# Exploring a minibinder against S-ribosylhomocysteine lyase

The target is S-ribosylhomocysteine lyase from Enterococcus faecalis.

Target sequence: MARVESFELDHNTVKAPYVRLAGTEQNGDALVEKYDLRFLQPNKDALPTGALHTLEHLLAVNMRDELKGIIDISPMGCRTGFYMIMWDQHSPQEIRDALVNVLNKVINTEVVPAVSAKECGNYKDHSLFAAKEYAKIVLDQGISLDPFERIL

Starting binder sequence: MSERDREFFEEFLRKAQKALRKAGGNQSLIGRALSRALQLHKYLKKENRRRVIALQKQYNAIANSGLSEAEKREEFRKLRADMKVVLDAIERQ

Computed backbone of the complex, before any changes:
């Protein structure tokens, strides 16, 4: 059976929000890390699609200002967070600090990047208001470095 | 390594060891110990990092196997023993 890291996590045992190193891959000298940026409690909440899409765009731009080596940031199908794929080693502390900085920028932004029909595959499905509200919720709860026991 | 990084390392190692001591053959507790060890990835010496990655691969192989629950519990009990050796080595690095 093909390995899928997300299927091995017991989603009922975690306490969102958190940052988790989900796994690593090595191919020759190239090292890739995958981070679980969990915003909402699995099986309890989900980001509305407009908030998810707007956050994806804001994270795509602003996380690259904070961290080097980002390959991609993609929403989870369950809509409880994002996966971030990166070159080279990082620490969960570094990732958490960057995410906090970016979510504070989200709260204060007036512009969603790349929202034209040319730049976006579903340009009507965005909500800056909802993205800001969920950013506030995540920041108010705090982003834990331990998925299983809150460490702020 | 900063003081913050050292405190993080020591705390997560302790948490991983605690979960492992409680685990027996319990898949969820072994997975918890493994996740906490993975959070330390940047701070591990190369040999120990390789071992933690290998433990993750073994964990996934058991979890995704066609083994019965009783058989999986026995395989996880064996994995727990291997994980203890690696966590002890991490503590001494």
């Amino acid at each position: 059976m093909a390995r899928v890291e997300s299927f091995e996590l017991d989603h009922n045992t975690v306490k969102a929000p958190y940052v988790r190193l989900a796994g690593t891959e090595q191919n020759g000298d190239a090292l890739v890390e995958k981070y679980d940026l969990r915003f909402l409690q699995p099986n309890k909440d989900a980001l509305p699609t407009g908030a998810l899409h707007t956050l994806e765009h804001l994270l795509a731009v602003n996380m690259r200002d904070e961290l080097k080596g980002i390959i991609d940031i993609s929403p989870m199908g369950c809509r409880t967070g994002f996966y971030m794929i990166m070159w080279d080693q990082h620490s969960p502390q570094e990732i958490r600090d960057a995410l906090v900085n970016v979510l504070n920028k989200v709260i204060n932004t007036e512009v969603v990047p790349a929202v034209s029909a040319k730049e976006c595959g579903n340009y009507k499905d965005h909500s800056l208001f909802a993205a800001k509200e969920y950013a506030k919720i995540v920041l108010d709860q705090g982003i834990s470095l331990d998925p299983f026991e809150r460490i702020l | 390594m900063s003081e913050r990084d050292r405190e993080f390392f020591e705390e997560f190692l302790r948490k991983a060891q605690k979960a492992l001591r409680k685990a027996g053959g319990n898949q969820s507790l072994i997975g918890r110990a493994l996740s906490r060890a993975l959070q330390l990835h940047k701070y591990l010496k190369k040999e120990n990092r390789r071992r933690v990655i290998a433990l993750q691969k073994q964990y996934n192989a058991i979890a995704n196997s066609g083994l019965s629950e009783a058989e999986k519990r026995e395989e996880f009990r064996k994995l727990r023993a291997d994980m203890k050796v690696v966590l002890d080595a991490i503590e001494r690095q």

All structures here, and all verdicts on how a replacement affects binding, are computed rather than measured.

## Step 1: H41L and N64R

The starting binder is the first reference. Its H41, on helix 2, rests against target L21, T24 and Q89 and hydrogen-bonds to E33, while its N64, on helix 3, hydrogen-bonds to target E8. What do H41L and N64R do together?

Result: Predicted binding is about the same, and the reference stays. L41 keeps target L21 and makes a backbone hydrogen bond with Q89, but cannot bond to E33. R64 forms a salt bridge with target E8 and reaches R3. The gains and losses may cancel.

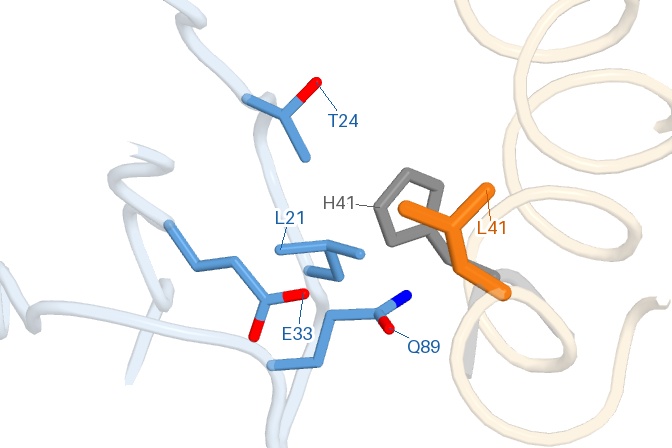
H41L, with the old side chain in gray, the new one in orange, and target L21, T24, E33 and Q89 in blue. In every panel, a dashed line is a polar contact in that particular model; the description keeps to bonds found in a majority of the models.

## Step 2: H41N and A63K

Binder H41 again starts among target L21, T24, E33 and Q89, while A63 on helix 3 only grazes target E8. How does the design fare with H41N and A63K?

Result: The modelled interaction gets much stronger, and this design becomes the reference. N41 keeps target L21 and the bond to E33, and adds a backbone hydrogen bond with Q89. K63 hardly reaches target E8, and its neighbours lose their hold there. Binder L38, K42 and I53 gain contacts, so the smaller asparagine may let the helices settle closer, but neither replacement can be credited alone.

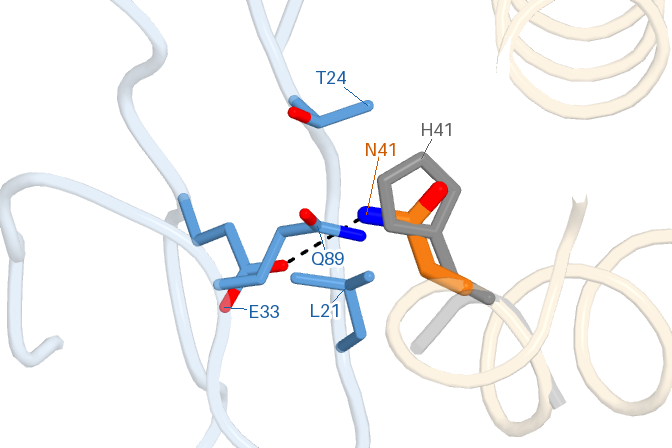
H41N beside target L21, T24, E33 and Q89.

## Step 3: R50K

Binder R50, on helix 3, has no lasting contact with the target. Does R50K make a difference?

Result: The design ranks about level, so the reference is unchanged. K50 just brushes target Q26, and exchanging positive side chains at the fringe probably matters little.

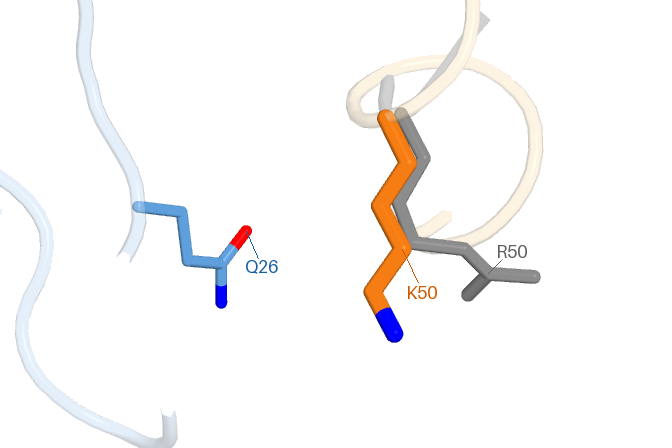
R50K near target Q26.

## Step 4: Q39M and Y43S

On helix 2, binder Q39 hydrogen-bonds to the backbone of target V19, L21 and L145 and lies against R20 and P92. Binder Y43 hydrogen-bonds to target Q93. What follows from Q39M with Y43S?

Result: Predicted binding holds roughly steady, and neither replacement is kept. The hydrogen bonds of both old side chains vanish, but M39 nestles among target R20, L21, P92 and L145, and binder N41 finds new bonds to target Y35 and H90. These gains may compensate.

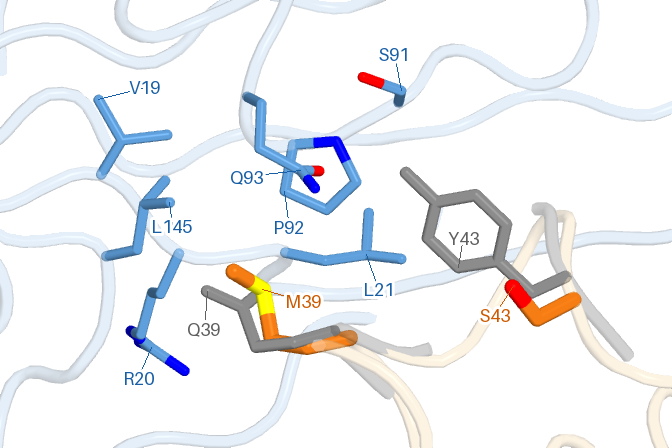
Q39M and Y43S with target V19, L21, P92, Q93 and L145.

## Step 5: R49H and I53S

On helix 3, binder R49 skims target Q26, L31 and Q89, and binder I53 leans on target T24. What happens with the smaller side chains of R49H and I53S?

Result: The modelled interaction is essentially unchanged, and the reference stands. H49 settles against target L31, while S53 nearly loses target T24, perhaps trading one modest contact for another.

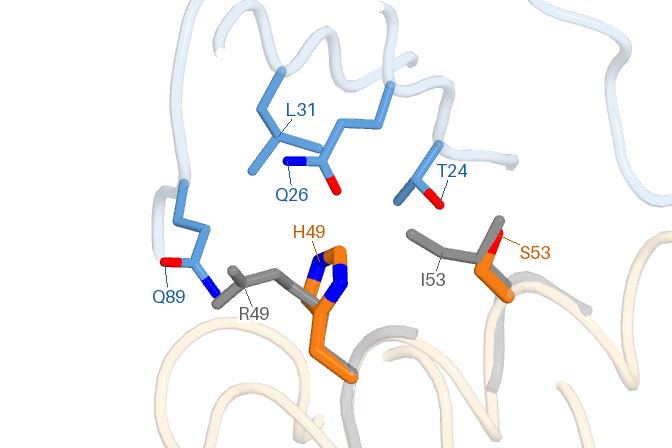
R49H and I53S with target T24, Q26, L31 and Q89.

## Step 6: R32M and S35I

On helix 2, binder R32 lies against target F148, and binder S35 sits at the edge of target R20, P147 and F148. How does the more hydrophobic pair R32M and S35I compare?

Result: It ranks about the same and is not carried forward. Both new side chains meet target F148, and I35 also covers target P147. Binder N41 loses its bonds to target E33 and Q89, which may offset the added nonpolar contact.

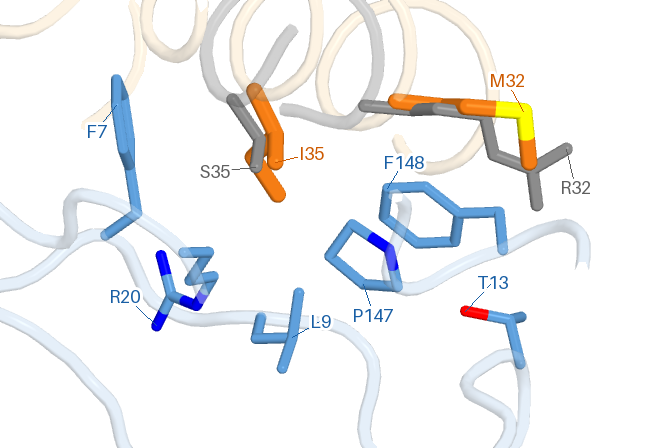
S35I and R32M with target F7, L9, R20, P147 and F148.

## Step 7: I53T

Binder I53 rests on target T24. What does the smaller, polar side chain of I53T bring?

Result: Predicted binding hardly moves, so I53 stays. T53 hydrogen-bonds to target T24, suggesting that a polar or a nonpolar contact serves about equally here.

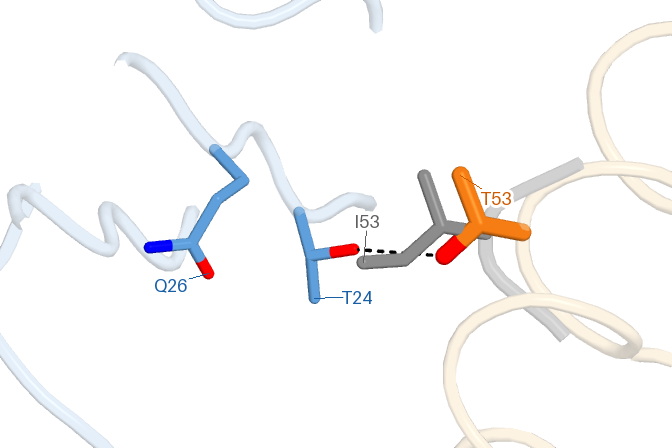
I53T beside target T24 and Q26.

## Step 8: R36Y

Binder R36, on helix 2, forms salt bridges with target D146 and E149. What comes of exchanging its charge for an aromatic ring with R36Y?

Result: The replacement is predicted to strengthen binding slightly and enters the reference. Y36 hydrogen-bonds to target D146 and lies against both D146 and F148. Tyrosine plausibly suits this mixed patch, offering a hydroxyl to the acid and a ring to the phenylalanine.

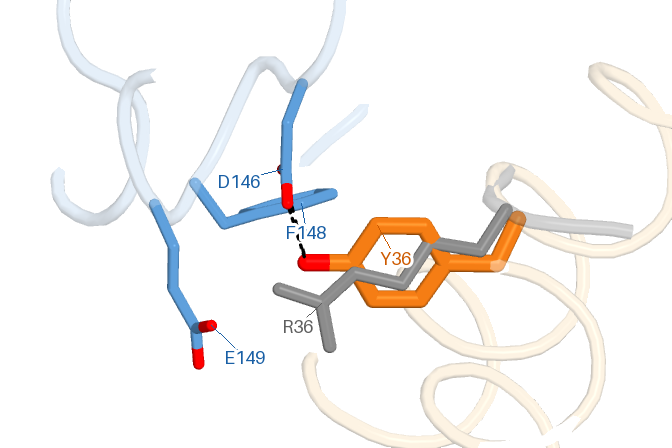
R36Y with target D146, F148 and E149.

## Step 9: G31A

Binder G31, on helix 2, makes only glancing contact with target F7 and L9. What does the added methyl group of G31A do?

Result: Predicted binding is probably weaker, and the reference keeps glycine. A31 meets target F7, but binder S28, N41 and Q56 lose hydrogen bonds to target D10, Q89 and T24, respectively. The methyl may nudge this version of the binder away from those partners.

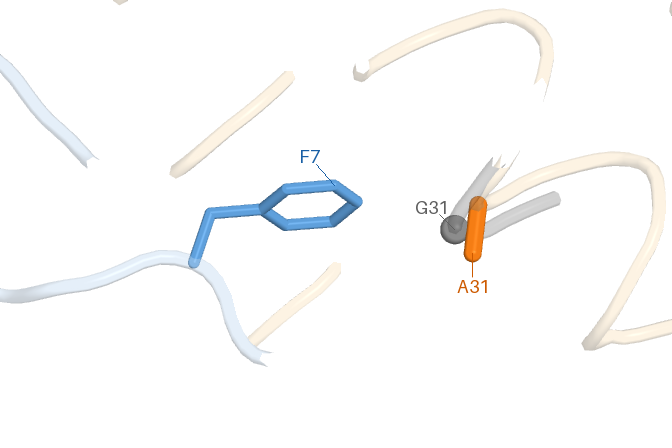
G31A next to target F7.

## Step 10: Q39L

The amide of binder Q39 bonds to the backbone of target V19, L21 and L145. How does Q39L, similar in size but nonpolar, perform?

Result: The modelled interaction gets weaker, and Q39 stays. L39 contacts only target P92. Branched leucine seems to give up the hydrogen bonds without the broad fit that flexible methionine finds in step 4.

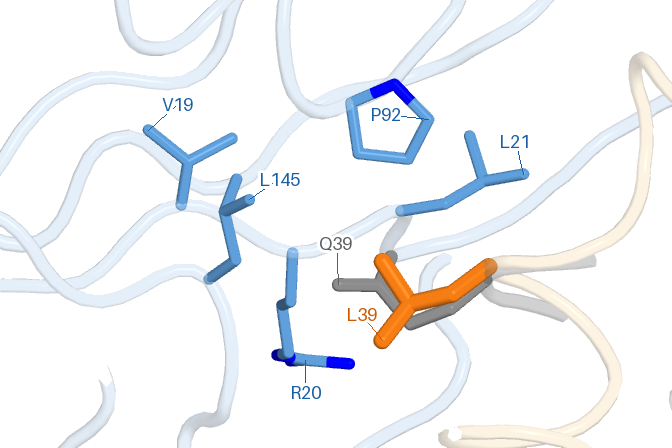
Q39L among target V19, R20, L21, P92 and L145.

## Step 11: S35T

In the current reference, binder S35 touches target F7 and F148. What is the effect of S35T?

Result: The design ranks slightly higher and becomes the reference. T35 fits against target L9, P147 and F148. Its extra methyl probably fills a little more of this nonpolar patch, and binder N41 keeps the bonds it loses in step 6.

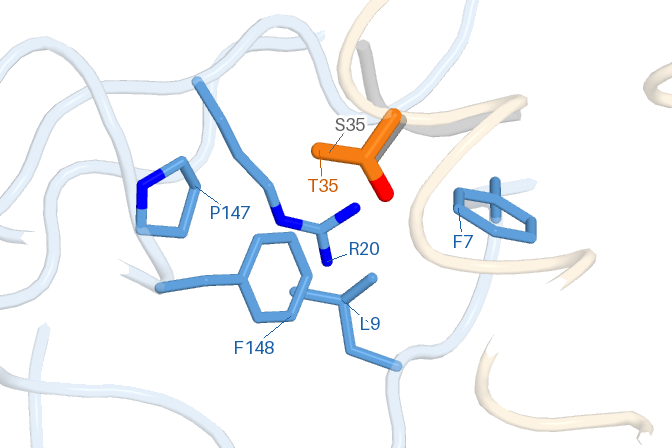
S35T with target F7, L9, P147 and F148.

## Step 12: G31A and V85E

Binder G31 still only skirts target F7 and L9, and V85, on binder helix 4, has no regular partner on the target. What do G31A and V85E yield in combination?

Result: Predicted binding is slightly stronger, and both replacements join the reference. A31 sits against target F7, E85 makes no lasting contact, and binder T35 lets go of target L9. The contacts do not explain the contrast with step 9. Either E85 or the presence of T35, one helical turn from A31, could be responsible.

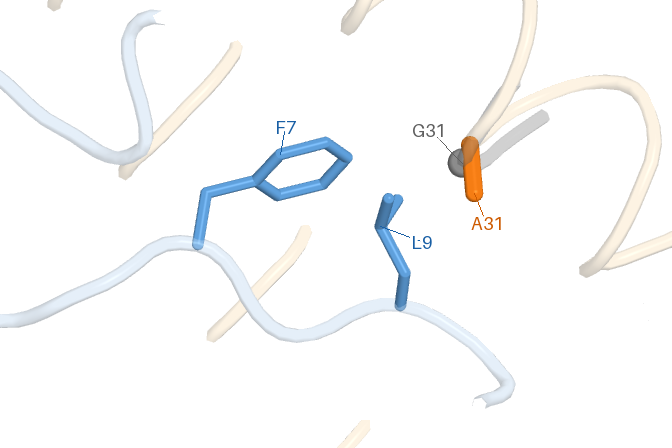
G31A beside target F7 and L9.

## Step 13: K42R

Binder K42, on helix 2, runs along target H90 and S91 and forms a salt bridge with E94. Does K42R change the picture?

Result: The modelled interaction stays about as strong, and lysine is retained. R42 keeps target H90 and S91 but lacks the salt bridge. That particular bridge thus appears dispensable, at least while the side chain remains long and positive.

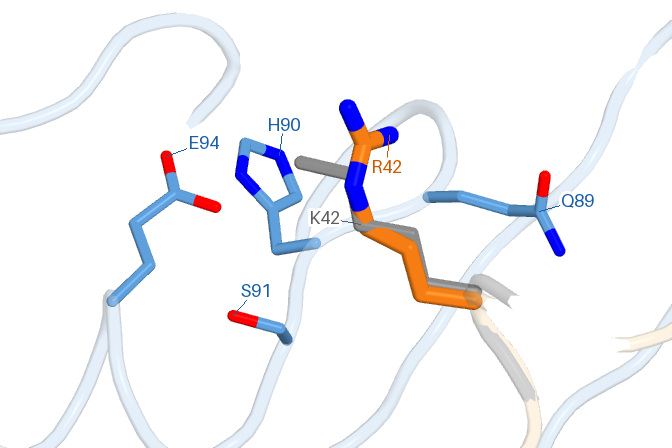
K42R with target Q89, H90, S91 and E94.

## Step 14: Q56E

Binder Q56, on helix 3, covers target G23 and hydrogen-bonds to the backbone of T24. What happens when Q56E introduces a negative charge?

Result: The ranking is much the same, and Q56 remains. E56 still hydrogen-bonds to target T24, which may be why the charge is tolerated, while other contacts come and go.

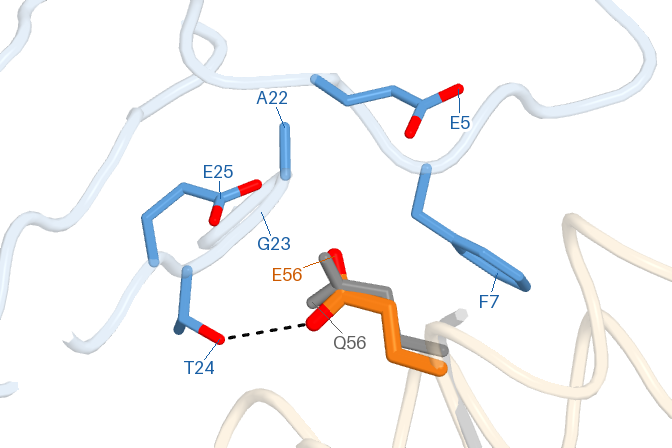
Q56E near target A22, G23, T24 and E25.

## Step 15: A31G and K42M

Binder A31 touches target F7, and binder K42 engages target H90, S91 and E94. Where do A31G and K42M leave the design?

Result: The pair is predicted to weaken binding and is set aside. G31 nearly loses target F7. M42 keeps target H90 and S91 but has no charge for E94, and binder R4 and R32 also lose salt bridges. Either replacement, or both, could account for the drop.

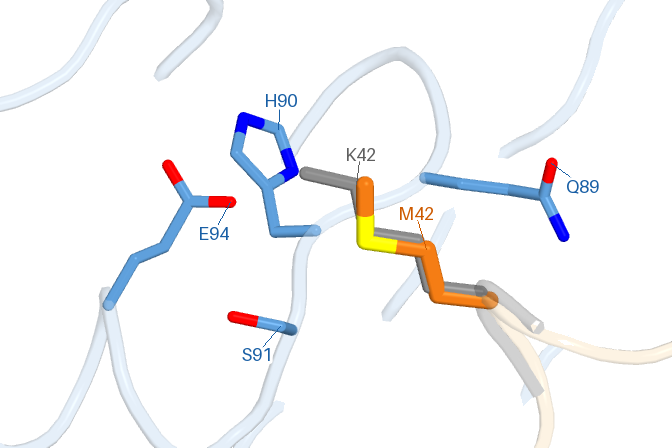
K42M with target Q89, H90, S91 and E94.

## Step 16: R4T and K63H

Binder R4, on helix 1, lies against target Q93 and forms a salt bridge with D97. Binder K63 scarcely reaches target E8. How do R4T and K63H turn out?

Result: Predicted binding is about equal, so the reference carries on. T4 only brushes target Q93, while H63 rests on target E8 and helix 3 gains other contacts. Either the bridge to target D97 contributes little, or these gains make up for it.

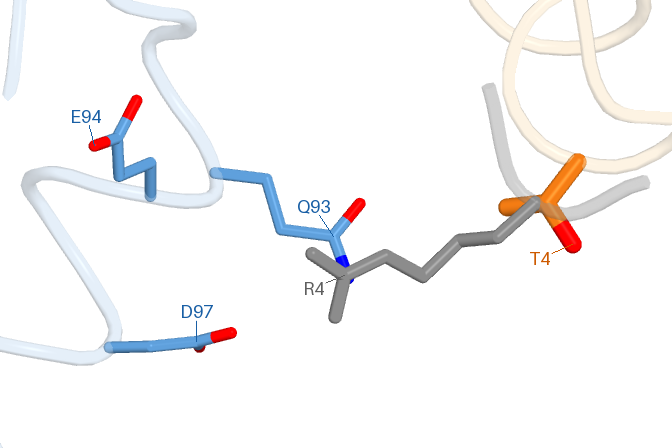
R4T near target Q93, E94 and D97.

## Step 17: K42Q

Binder K42 reaches past target H90 and S91 to pair with E94. What does K42Q, polar but neutral, do on its own?

Result: The design ranks lower, and K42 stays. Q42 hydrogen-bonds to target S91 but loses H90 and E94, and binder R4 parts from target Q93 and D97. Since arginine is tolerated at position 42, the missing positive charge near this acidic surface is a likely cause.

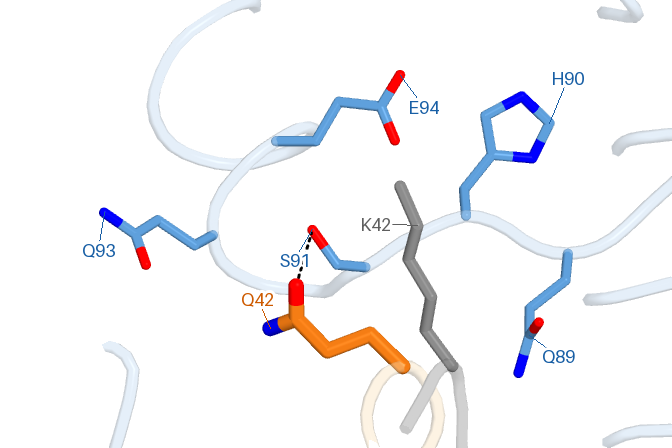
K42Q with target H90, S91, Q93 and E94.

## Step 18: R4N and K42N

Binder R4 and K42 pair with target D97 and E94, respectively. What if R4N and K42N put a short amide at each position?

Result: Predicted binding is weaker, and neither is adopted. N4 has no lasting target contact, and N42 touches only target Q89 and S91. Steps 16 and 17 suggest that losing the lysine is the costlier change, though this step cannot separate the two.

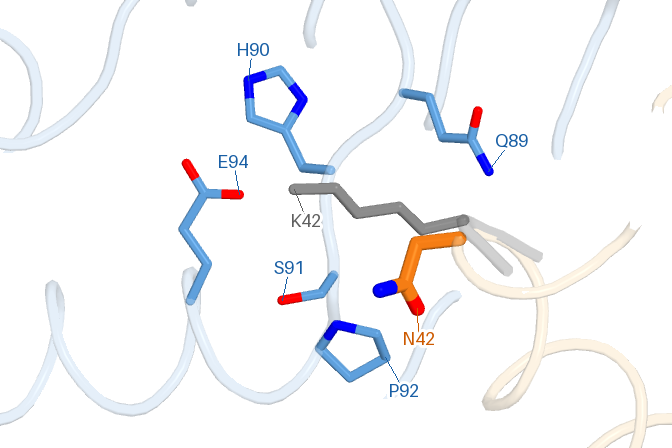
K42N with target Q89, H90, S91 and E94.

## Step 19: Q39Y and K42H

Binder Q39 bonds to the target backbone at V19, L21 and L145, and binder K42 meets target H90, S91 and E94. How do the rings of Q39Y and K42H fare?

Result: The modelled interaction gets much weaker, and the reference is retained. Y39 still bonds to target V19 and L145 and makes broad contact, but loses the bond to L21. H42, probably mostly uncharged, keeps target H90 and S91 without E94. Tyrosine's bulk may compound the loss of charge, although the contacts alone do not explain so large a drop.

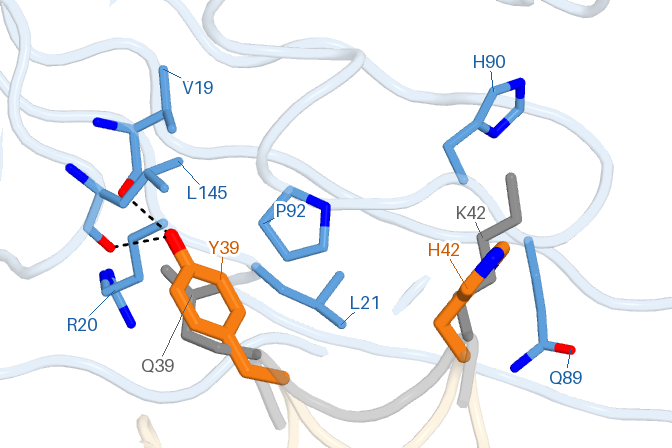
Q39Y and K42H with target V19, L21, H90, P92 and L145.

## What this target wants from a binder

The best design is the reference from step 12. It carries G31A, S35T, R36Y, H41N, A63K and V85E, and its predicted binding is much stronger than that of the starting binder.

Final binder sequence: MSERDREFFEEFLRKAQKALRKAGGNQSLIARALTYALQLNKYLKKENRRRVIALQKQYNAIKNSGLSEAEKREEFRKLRADMKEVLDAIERQ

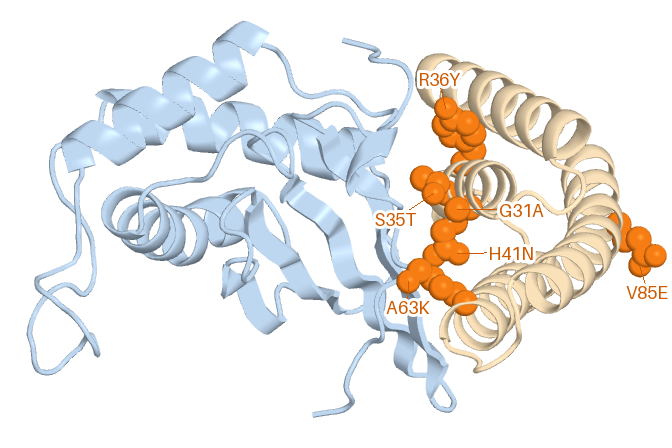
The final complex, with the target in pale blue, the binder in pale orange, and side chains that differ from the start as orange spheres.

Binder helix 2 carries the centre of the modelled interface. The predictions favor glutamine at 39 to bond with the target backbone, and a long, positive side chain at 42 near target E94. They also favor asparagine at 41, beside target E33 and Q89, together with lysine at 63, the pair that brings the largest gain. Smaller gains come from threonine at 35 and tyrosine at 36, both against target F148. Alanine at 31 is favored only in the company of binder T35 and E85.

On one flank, binder F8 and F12 provide aromatic contact around target L145, and binder K15 pairs with target D146 and E149, though no step tests them. On the other, helix 3 accepts varied side chains at 49, 50, 53 and 56 with little predicted effect.

The predictions argue against neutral residues at binder position 42, since every design with one ranks lower. They also disfavor leucine at 39, and especially tyrosine there combined with histidine at 42. An added contact is not enough in itself, so each replacement is best weighed together with what it disturbs elsewhere.